Engineer: The target is a TonB C-terminal domain-containing protein from Sorangium: MRCLEPGEADAGWLPPSPQPEPPPDDAGAPPDGGAPDAAPIDGGVPDASIVSAPPPLVEVREPEFMNGDVPNVAKRLEKVSTDLAQCVADHGGLSGASGSVKIQFLVRVRGRAEGVEILESRGVTSDAQRCIRQFLKNRAIGTPSADPVGVTVTLSLRAAK

The starting binder is this nanobody, numbered sequentially: QVQLQESGGGLVQAGGSLRLSCAASGRKFSIFSFGWYRQAPGKERELVATIYDDGGADYADSVRGRFTIARDNAKNTVYLQMNSLNPEDTAVYYCNAAGFSGGSPTLIEYWGQGTQVTVSS

Folding the sequences together gives this model.
Amino acid sequence: MRCLEPGEADAGWLPPSPQPEPPPDDAGAPPDGGAPDAAPIDGGVPDASIVSAPPPLVEVREPEFMNGDVPNVAKRLEKVSTDLAQCVADHGGLSGASGSVKIQFLVRVRGRAEGVEILESRGVTSDAQRCIRQFLKNRAIGTPSADPVGVTVTLSLRAAK
Amino acid sequence: QVQLQESGGGLVQAGGSLRLSCAASGRKFSIFSFGWYRQAPGKERELVATIYDDGGADYADSVRGRFTIARDNAKNTVYLQMNSLNPEDTAVYYCNAAGFSGGSPTLIEYWGQGTQVTVSS
């Protein structure tokens, strides 16, 4: 197994983690008309599908660029801000009245976000951060002015209502 | 650091094929996105093909359908298969890698020394 020893072998790209499976939610069919479909032994009261917190308000702060710019990146992120807010809502919400997520990614000629990472976060769970990374992975984000361009952007989050 | 070494260039007749290789040494090969560029004498360097961290690829219109870029993370190598070559493909071909290292906010870009491809009519 021993092969080369280059001094700085990078760890290879890891495959993405298995996606969590959503729980099935079989909201009762209409009452049965007498079919013995009922095997409602266990009380059939599912304890609860996970209840999402109210989605926070998401503000896209001014992006910072390296090696060029991506002029429409903020607009593209604003178009999906409700999906980003839903990631937070589905995974525990904000821990307080406000939070933030600082995101970094690379953009090449195809105009998609790659290598998406969360550099810093506040008030947002790890599962919410994973949801945001997965949502943004390979998403069309705008045409870069050079190839490649690095983008760093902060989302400011505030609790709704 | 990442070091890039191209190979596979040479002289080939029009209509022929070549396969370029770009061996990357260093850390985190699979995190970097890679590109092949070429520069003919007297012309500006132009992007030929890009392969992304998800394995997707894009091509310049002049090579679409004739060239294929691929990556092999187990070998830390990116390939450019060039088919149906014509004399206008004559150029020095460069491998490029780009990405963010180790969670650092610093963008890092690496270039190889280039490999000559010459297509004779």
């Amino acid at each position: 197994m021993r092969c080369l020893e280059p001094g700085e072998a990078d760890a290879g790209w890891l495959p993405p983690s298995p996606q969590p499976e959503p729980p099935p939610d079989d909201a009762g069919a209409p009452p049965d008309g007498g079919a013995p479909d009922a095997a409602p032994i266990d009380g059939g009261v599912p304890d609860a599908s996970i209840v999402s917190a109210p989605p926070p308000l998401v503000e896209v702060r001014e992006p910072e660029f390296m090696n060029g710019d991506v002029p429409n990146v903020a607009k593209r992120l604003e178009k999906v801000s409700t999906d980003l807010a839903q990631c937070v809502a589905d995974h525990g919400g904000l821990s307080g009245a406000s939070g933030s997520v600082k995101i970094q990614f690379l953009v090449r000629v195809r105009g998609r976000a790659e290598g998406v990472e969360i550099l810093e976060s506040r008030g947002v769970t790890s599962d919410a951060q994973r949801c945001i990374r997965q949502f943004l992975k390979n998403r069309a984000i705008g045409t870069p002015s050079a190839d490649p361009v690095g983008v760093t952007v902060t989302l400011s989050l505030r609790a709704a209502k | 650091q990442v070091q890039l070494q191209e190979s596979g260039g040479g002289l080939v007749q029009a209509g022929g094929s070549l396969r370029l290789s770009c061996a990357a040494s260093g850390r985190k090969f699979s995190i970097f996105s890679f590109g092949w560029y070429r520069q003919a004498p007297g012309k500006e360097r132009e992007l030929v093909a890009t392969i992304y961290d998800d394995g997707g690829a894009d091509y310049a219109d002049s090579v679409r359908g004739r060239f294929t870029i691929a990556r092999d993370n187990a070998k830390n190598t990116v390939y450019l298969q060039m088919n149906s070559l014509n004399p206008e493909d004559t150029a020095v071909y460069y491998c490029n890698a780009a990405g963010f290292s180790g969670g650092s906010p610093t963008l890092i870009e690496y270039w190889g020394q280039g490999t000559q491809v010459t297509v004779s009519s």

Analyst: Every structure and outcome here is a computed view of the interface, not a laboratory measurement.

Engineer: Binder Ser33 hydrogen-bonds to target Arg108, and binder Asp53 lies near the like-charged target Glu114. Would a Ser33Leu, Asp53His variant lose grip?

Analyst: Yes, its predicted grip loosens, and no reliable pose emerges. Losing the serine hydroxyl may matter, but the two effects can't be separated. The start remains the running best.

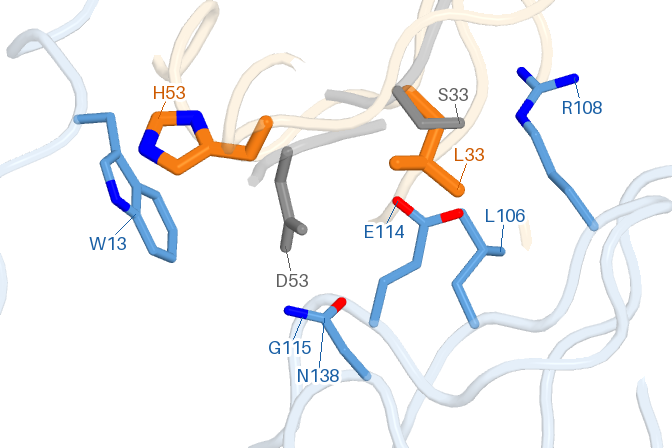
Ser33Leu and Asp53His on the earlier pose near target Arg108 and Glu114, with old side chains gray, new ones orange and target residues blue. Only one of the repeated predictions is pictured each time, with dashes for its possible hydrogen bonds; only those that persist from model to model count as bonds in the text.

Engineer: Sort Ser30Arg, Gly56Tyr, Asp58Lys and Ala98Lys together: stronger binder, weaker binder or no change. The first two sites lack steady contacts, Asp58 grazes target Arg110, and Ala98 rests against target Pro148.

Analyst: A weaker binder is predicted, with no dependable pose. The added positive charges may suit this arginine-rich surface poorly.

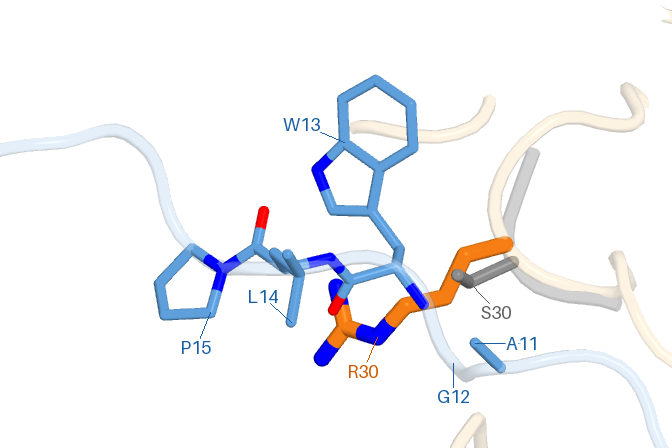
Ser30Arg on the earlier pose, near target Trp13 and Leu14.

Engineer: What is the impact of Gly56Lys with Pro105Phe? Only the proline has a steady contact, a backbone hydrogen bond to target Gln104.

Analyst: Predicted binding strength is about the same, so neither is kept. Phe105 meets target Glu117 and Leu119 in a shifted pose, and binder Phe32 reaches target Glu114. Binder Ser33 loses its backbone bond to target Arg108, perhaps offsetting those gains.

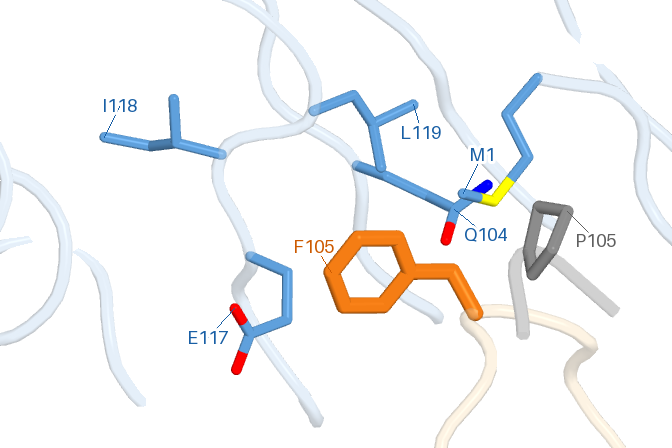
Pro105Phe near target Gln104, Glu117 and Leu119.

Engineer: Binder Phe29 has no stable partner on the target. Is Phe29Arg harmful or helpful?

Analyst: Neither, the predictions suggest, and it is dropped. The arginine finds no partner either, which may explain this, although the pose shifts and binder Ser33 again loses its backbone bond.

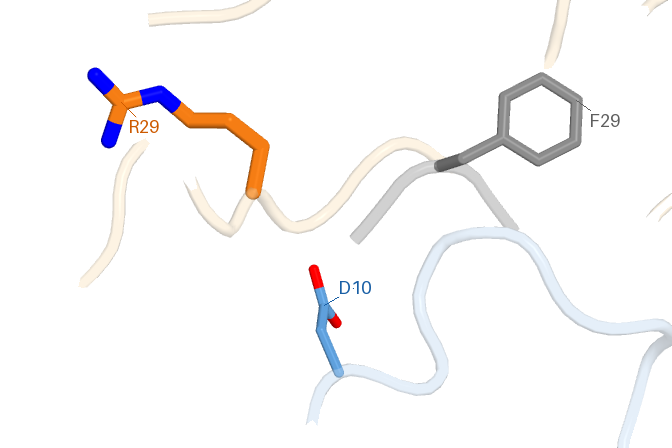
Phe29Arg near target Asp10.

Engineer: Would a Gly56Asp, Pro105Arg variant lose grip? It replaces the same unengaged glycine and the proline bonded to target Gln104.

Analyst: No, its predicted grip tightens greatly, making it the running best. The binder takes a different pose, with Arg105 against target Leu119 and Asp56 lacking steady contacts. Lysine and phenylalanine at these sites brought no gain, so the new charges may fit better, but the contacts don't explain so large an effect or single out either mutation.

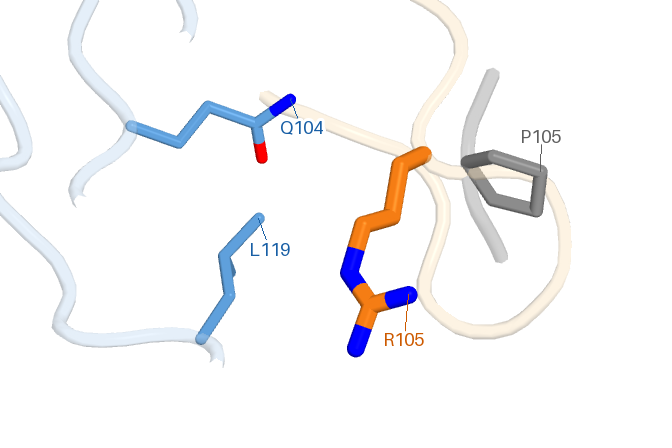
Pro105Arg near target Gln104 and Leu119.

Engineer: On that background, does Thr50Ser with Phe100His sort as stronger, weaker or unchanged? Thr50 brushes target Arg108 and Glu114, while Phe100 nestles among target Met66, Gln104, Phe105, Leu106 and Gly150.

Analyst: Much weaker in the prediction, with no trustworthy pose. That largely nonpolar patch probably prefers phenylalanine to the more polar histidine, though Thr50Ser may contribute.

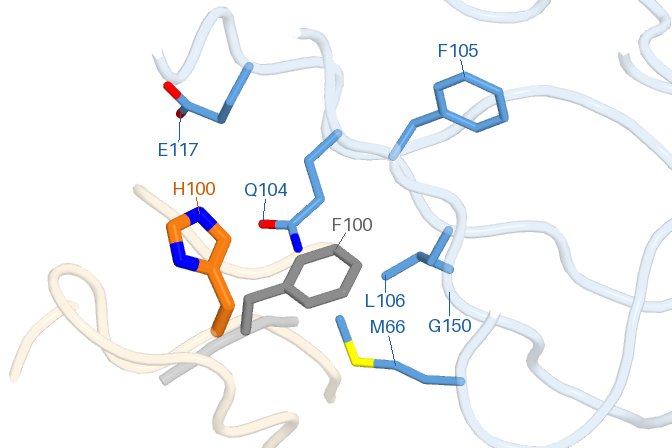
Phe100His on the earlier pose, near target Met66, Phe105 and Leu106.

Engineer: Binder Asp53 now makes no lasting contact. How does Asp53Val affect binding strength?

Analyst: Predicted strength falls sharply. Valine makes no lasting contact either, but the pose shifts, and binder Ser33 and Asp54 lose their packing against target Glu114 and Lys137, respectively. The cost seems indirect, perhaps through loop shape.

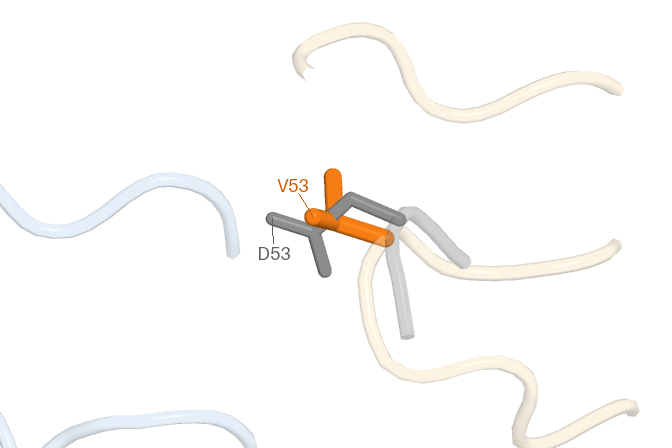
Asp53Val, with no target residue close enough to draw.

Engineer: Binder Asp54 leans on target Lys137, and binder Tyr59 has a backbone hydrogen bond to target Arg110. Is Asp54Asn with Tyr59Ser harmful or helpful?

Analyst: Apparently neither, as modelled, so the running best stands. The pose shifts, Asn54 has no steady partner, and Ser59 only grazes Arg110. Both original contacts seem dispensable here.

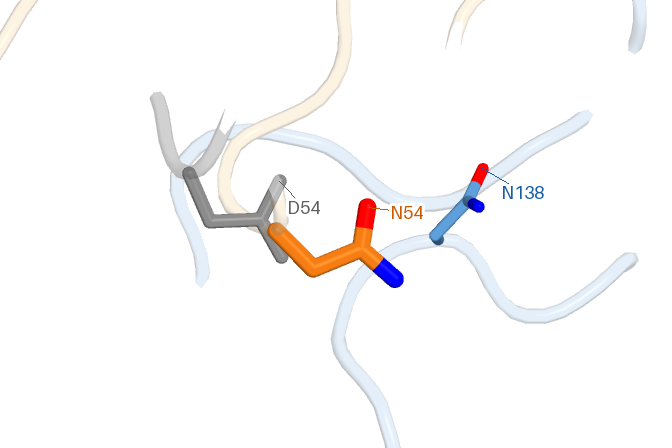
Asp54Asn near target Asn138.

Engineer: Would Phe34Met, Thr50Tyr, Tyr59Glu and Asn96Pro together loosen the grip? Phe34 and Thr50 skim target Arg108, Asn96 hydrogen-bonds to it, and Tyr59 bonds to target Arg110.

Analyst: Yes, the computed grip loosens. Tyr50 hydrogen-bonds to target Arg108 and Glu114, and binder Glu109 gains a salt bridge to that arginine. However, the other three mutated sites lack steady contacts, and the shifted pose costs binder Ser33 and Tyr37 some of theirs. The losses apparently outweigh the new bonds.

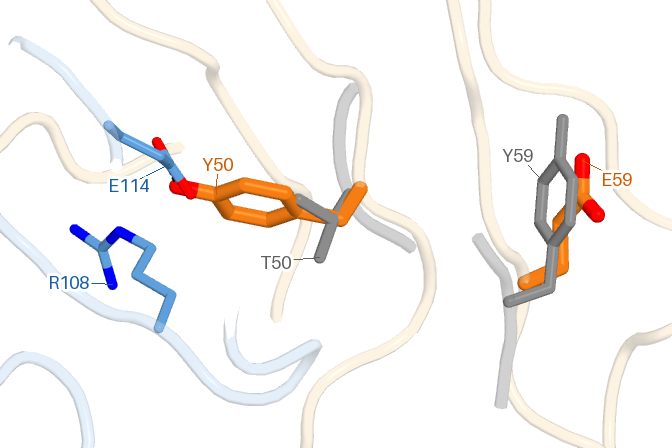
Thr50Tyr and Tyr59Glu, with target Arg108 and Glu114.

Engineer: Sort Phe34Glu with Asn96Tyr as stronger, weaker or unchanged. Again, these replace a light touch and a hydrogen bond on target Arg108.

Analyst: Essentially unchanged in predicted binding, and not kept. In a different pose, Glu34 has no steady partner and Tyr96 just brushes target Arg108 and Pro148. The asparagine's bond may therefore not be essential.

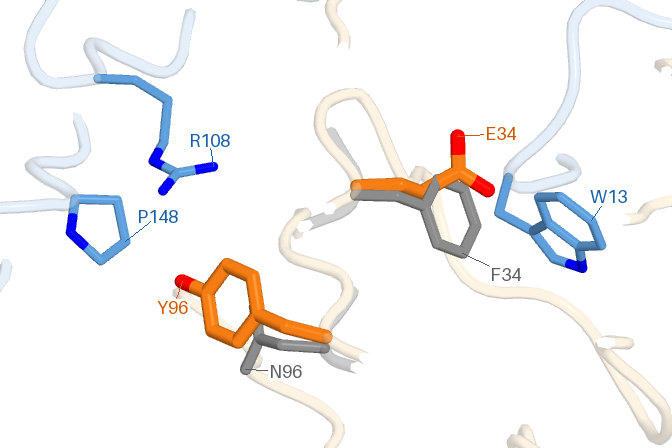
Phe34Glu and Asn96Tyr near target Trp13, Arg108 and Pro148.

Engineer: What is the impact of Tyr52Arg, Asp54Tyr, Phe100Ser and Glu109Tyr? Tyr52 contacts target Glu114 and Asn138, Asp54 meets target Lys137, Phe100 covers the nonpolar patch, and Glu109 lies against target Pro148.

Analyst: Modelled binding strength drops steeply, and the binder can't be placed with confidence. A small polar serine in place of Phe100 is a plausible cause, but it is one of four mutations.

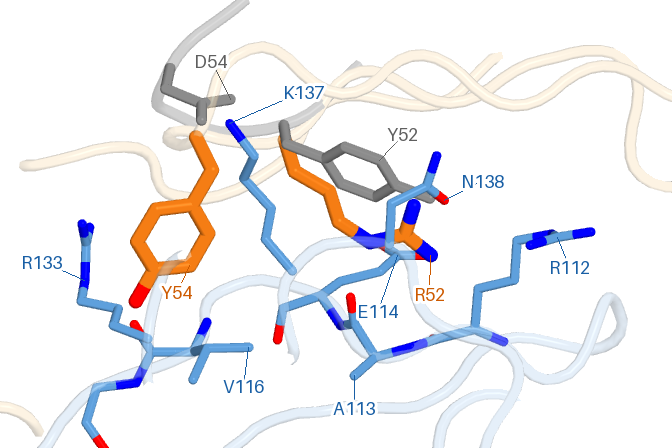
Tyr52Arg and Asp54Tyr on the earlier pose, near target Glu114, Lys137 and Asn138.

Engineer: Is Ser33Gly harmful or helpful? The serine hydrogen-bonds to target Arg108 and Glu114, and also presses against the latter.

Analyst: Very harmful, by prediction. Glycine keeps only the backbone bond to Arg108, while the shifted pose brings binder Phe32 against target Gly115. The serine side chain seems important, at least in this background.

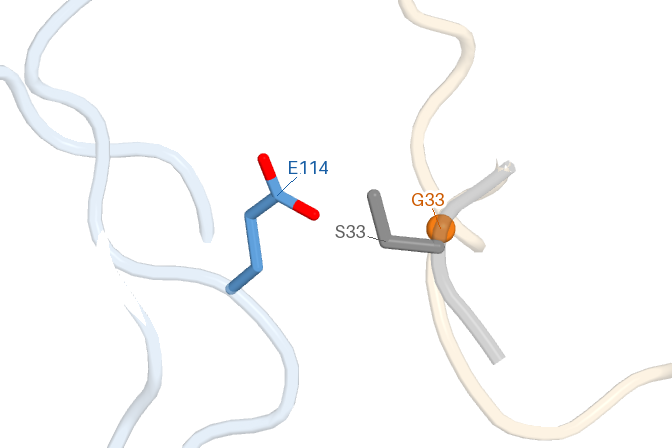
Ser33Gly beside target Glu114.

Engineer: Would a variant with Asn96Gln, Phe100Tyr, Arg105Leu and Leu107Ile lose grip? Asn96 bonds to target Arg108, Phe100 fills its patch, Arg105 touches target Leu119, and Leu107 contacts target Met66, Leu106, Pro148 and Val149.

Analyst: Yes, its expected grip is far looser. The pose differs, though Gln96 keeps the bond, Leu105 still reaches Leu119 and Ile107 remains well packed. Tyr100 retains only target Gln104, so its hydroxyl may fit the patch poorly. Losing the charge at binder position 105 could also matter.

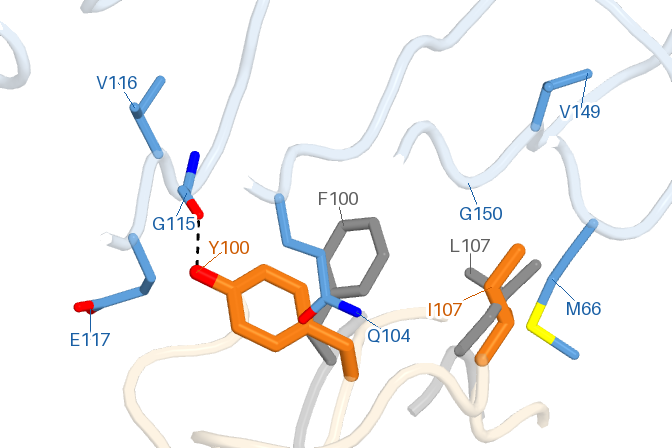
Phe100Tyr and Leu107Ile near target Met66, Gln104, Val149 and Gly150.

Engineer: Binder Tyr52 lies against target Glu114 and Asn138, hydrogen-bonding to the latter. Which bin takes Tyr52Thr: stronger, weaker or no change?

Analyst: Stronger, as predicted, and it becomes the running best. Thr52 keeps the Glu114 contact, and binder Asp56 now settles against target Asn138. The smaller side chain may permit a better fit, even though the shift puts binder Glu109 near the like-charged target Asp147.

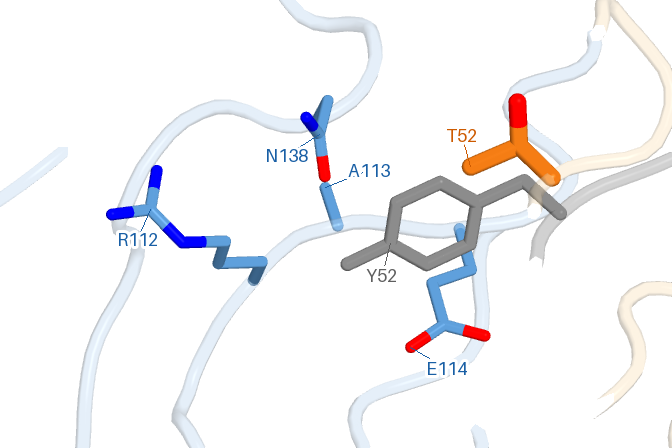
Tyr52Thr near target Glu114 and Asn138.

Engineer: Binder Gly103 has no regular contact with the target. What does Gly103Val do to binding strength?

Analyst: Computed strength is practically unaffected, so glycine stays. The pose shifts, but valine apparently finds nothing to hold.

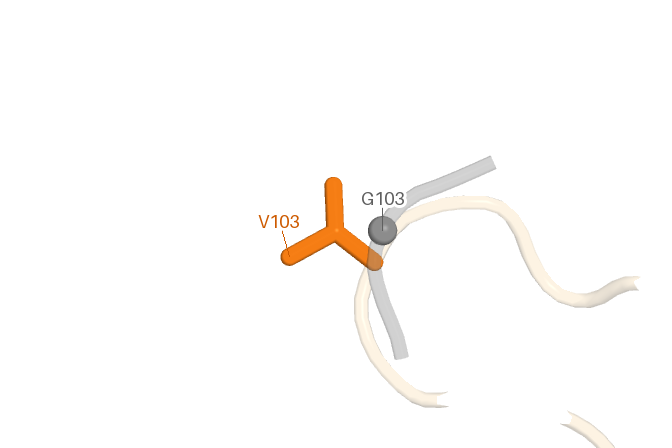
Gly103Val, with no target residue near enough to show.

Engineer: Binder Gly35 just reaches target Arg108. Is Gly35Asp harmful or helpful?

Analyst: Harmful, the predictions suggest. In a different pose, the aspartate forms a salt bridge with Arg108 but also sits near target Asp147. Repulsion, or the cost of burying a charge, may exceed the benefit.

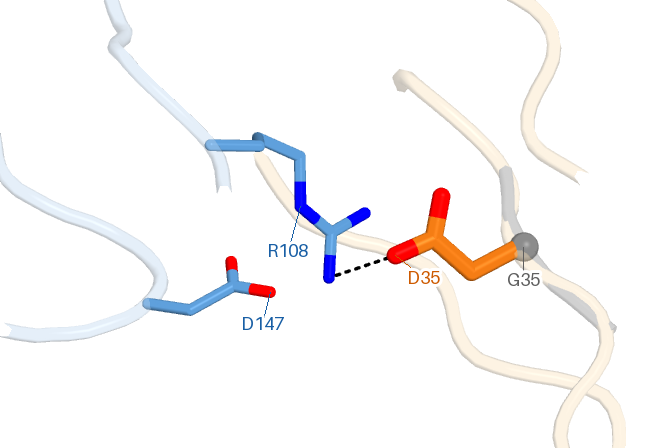
Gly35Asp near target Arg108 and Asp147.

Engineer: Would Ser33Gly, Asp53Val, Gly102Arg and Thr106Ala together weaken the grip? Ser33 bonds to target Arg108 and Glu114, Asp53 now forms a salt bridge with target Arg133, Gly102 has no steady partner, and Thr106 grazes target Met66.

Analyst: No, the predicted grip tightens, and this becomes the running best. The pose is different: Gly33 keeps the backbone bond to Arg108, Val53 and Ala106 skim target Gly115 and Met66, respectively, and Arg102 remains unpartnered. These contacts don't explain the gain. Ser33Gly and Asp53Val each hurt badly alone, before Tyr52Thr, so their effects probably depend on the surrounding sequence and pose.

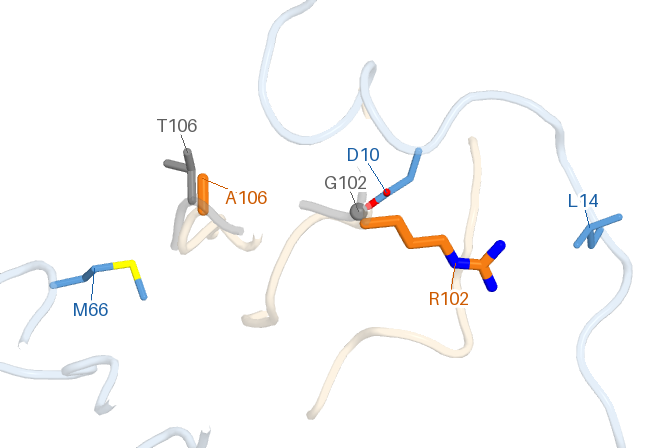
Gly102Arg and Thr106Ala, with target Asp10, Leu14 and Met66.

Engineer: Sort Asp58Ser with Phe100Gln as stronger, weaker or unchanged. Asp58 now forms salt bridges with target Arg110 and Arg112, and Phe100 still occupies its patch.

Analyst: A far weaker binder is predicted. The pose changes, leaving Ser58 with a hydrogen bond to Arg110 and Gln100 against only target Gln104 and Leu106. Lost charge pairing and reduced nonpolar packing could each contribute.

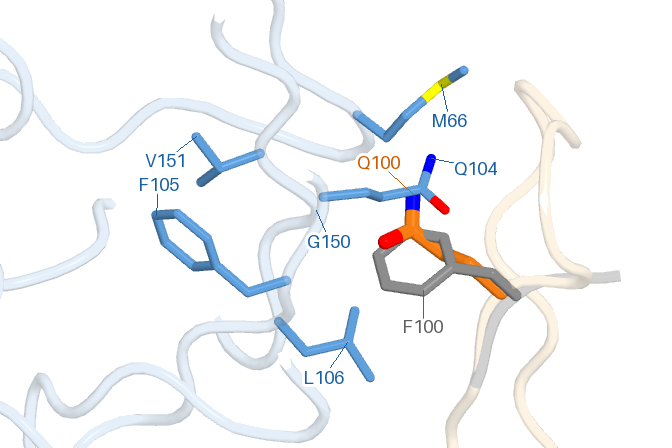
Phe100Gln near target Met66, Gln104, Leu106 and Gly150.

Engineer: Which design is best overall?

Analyst: The one carrying Ser33Gly, Tyr52Thr, Asp53Val, Gly56Asp, Gly102Arg, Pro105Arg and Thr106Ala. It is predicted to bind far better than the start, with a confidently modelled interface: QVQLQESGGGLVQAGGSLRLSCAASGRKFSIFGFGWYRQAPGKERELVATITVDGDADYADSVRGRFTIARDNAKNTVYLQMNSLNPEDTAVYYCNAAGFSRGSRALIEYWGQGTQVTVSS

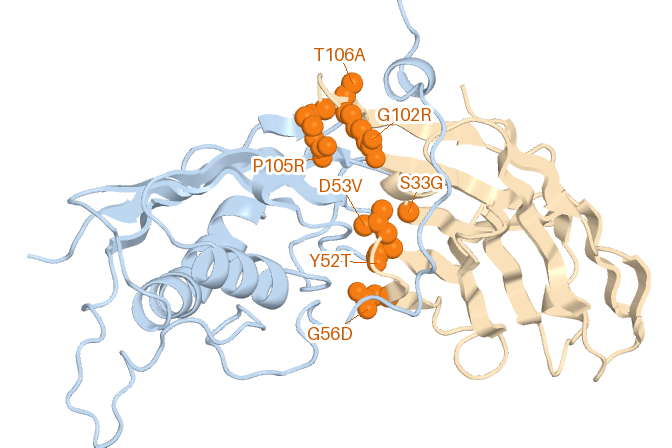
The final complex, with the target pale blue, the binder pale orange and side chains that differ from the start as orange spheres.

Engineer: What does this target want from a binder?

Analyst: The predictions favor a nonpolar anchor in CDR3. Binder Phe100 covers the patch around target Met66, Phe105 and Leu106, with binder Leu107 against target Met66 and Pro148. Arginine suits binder position 105, where it ends up pairing with target Glu117, bonding to target Gln104 and lying along target Leu119.

In CDR2, they favor aspartates facing the target's positive charges: binder Asp54 with target Arg133, Asp56 with Lys137, and Asp58 with Arg110 and Arg112. A compact threonine does better than tyrosine at binder position 52. Target Arg108 is held by neutral hydrogen bonds from binder Tyr37, Asn96 and the backbone at position 33.

They argue against replacing Phe100 with anything more polar, since every such variant fares far worse, though none changes it alone. They also discourage removing the acid at binder position 58, likewise seen only in combinations, and adding one at position 35, beside target Asp147. Binder positions 33 and 53 are best judged together with the mutations around them.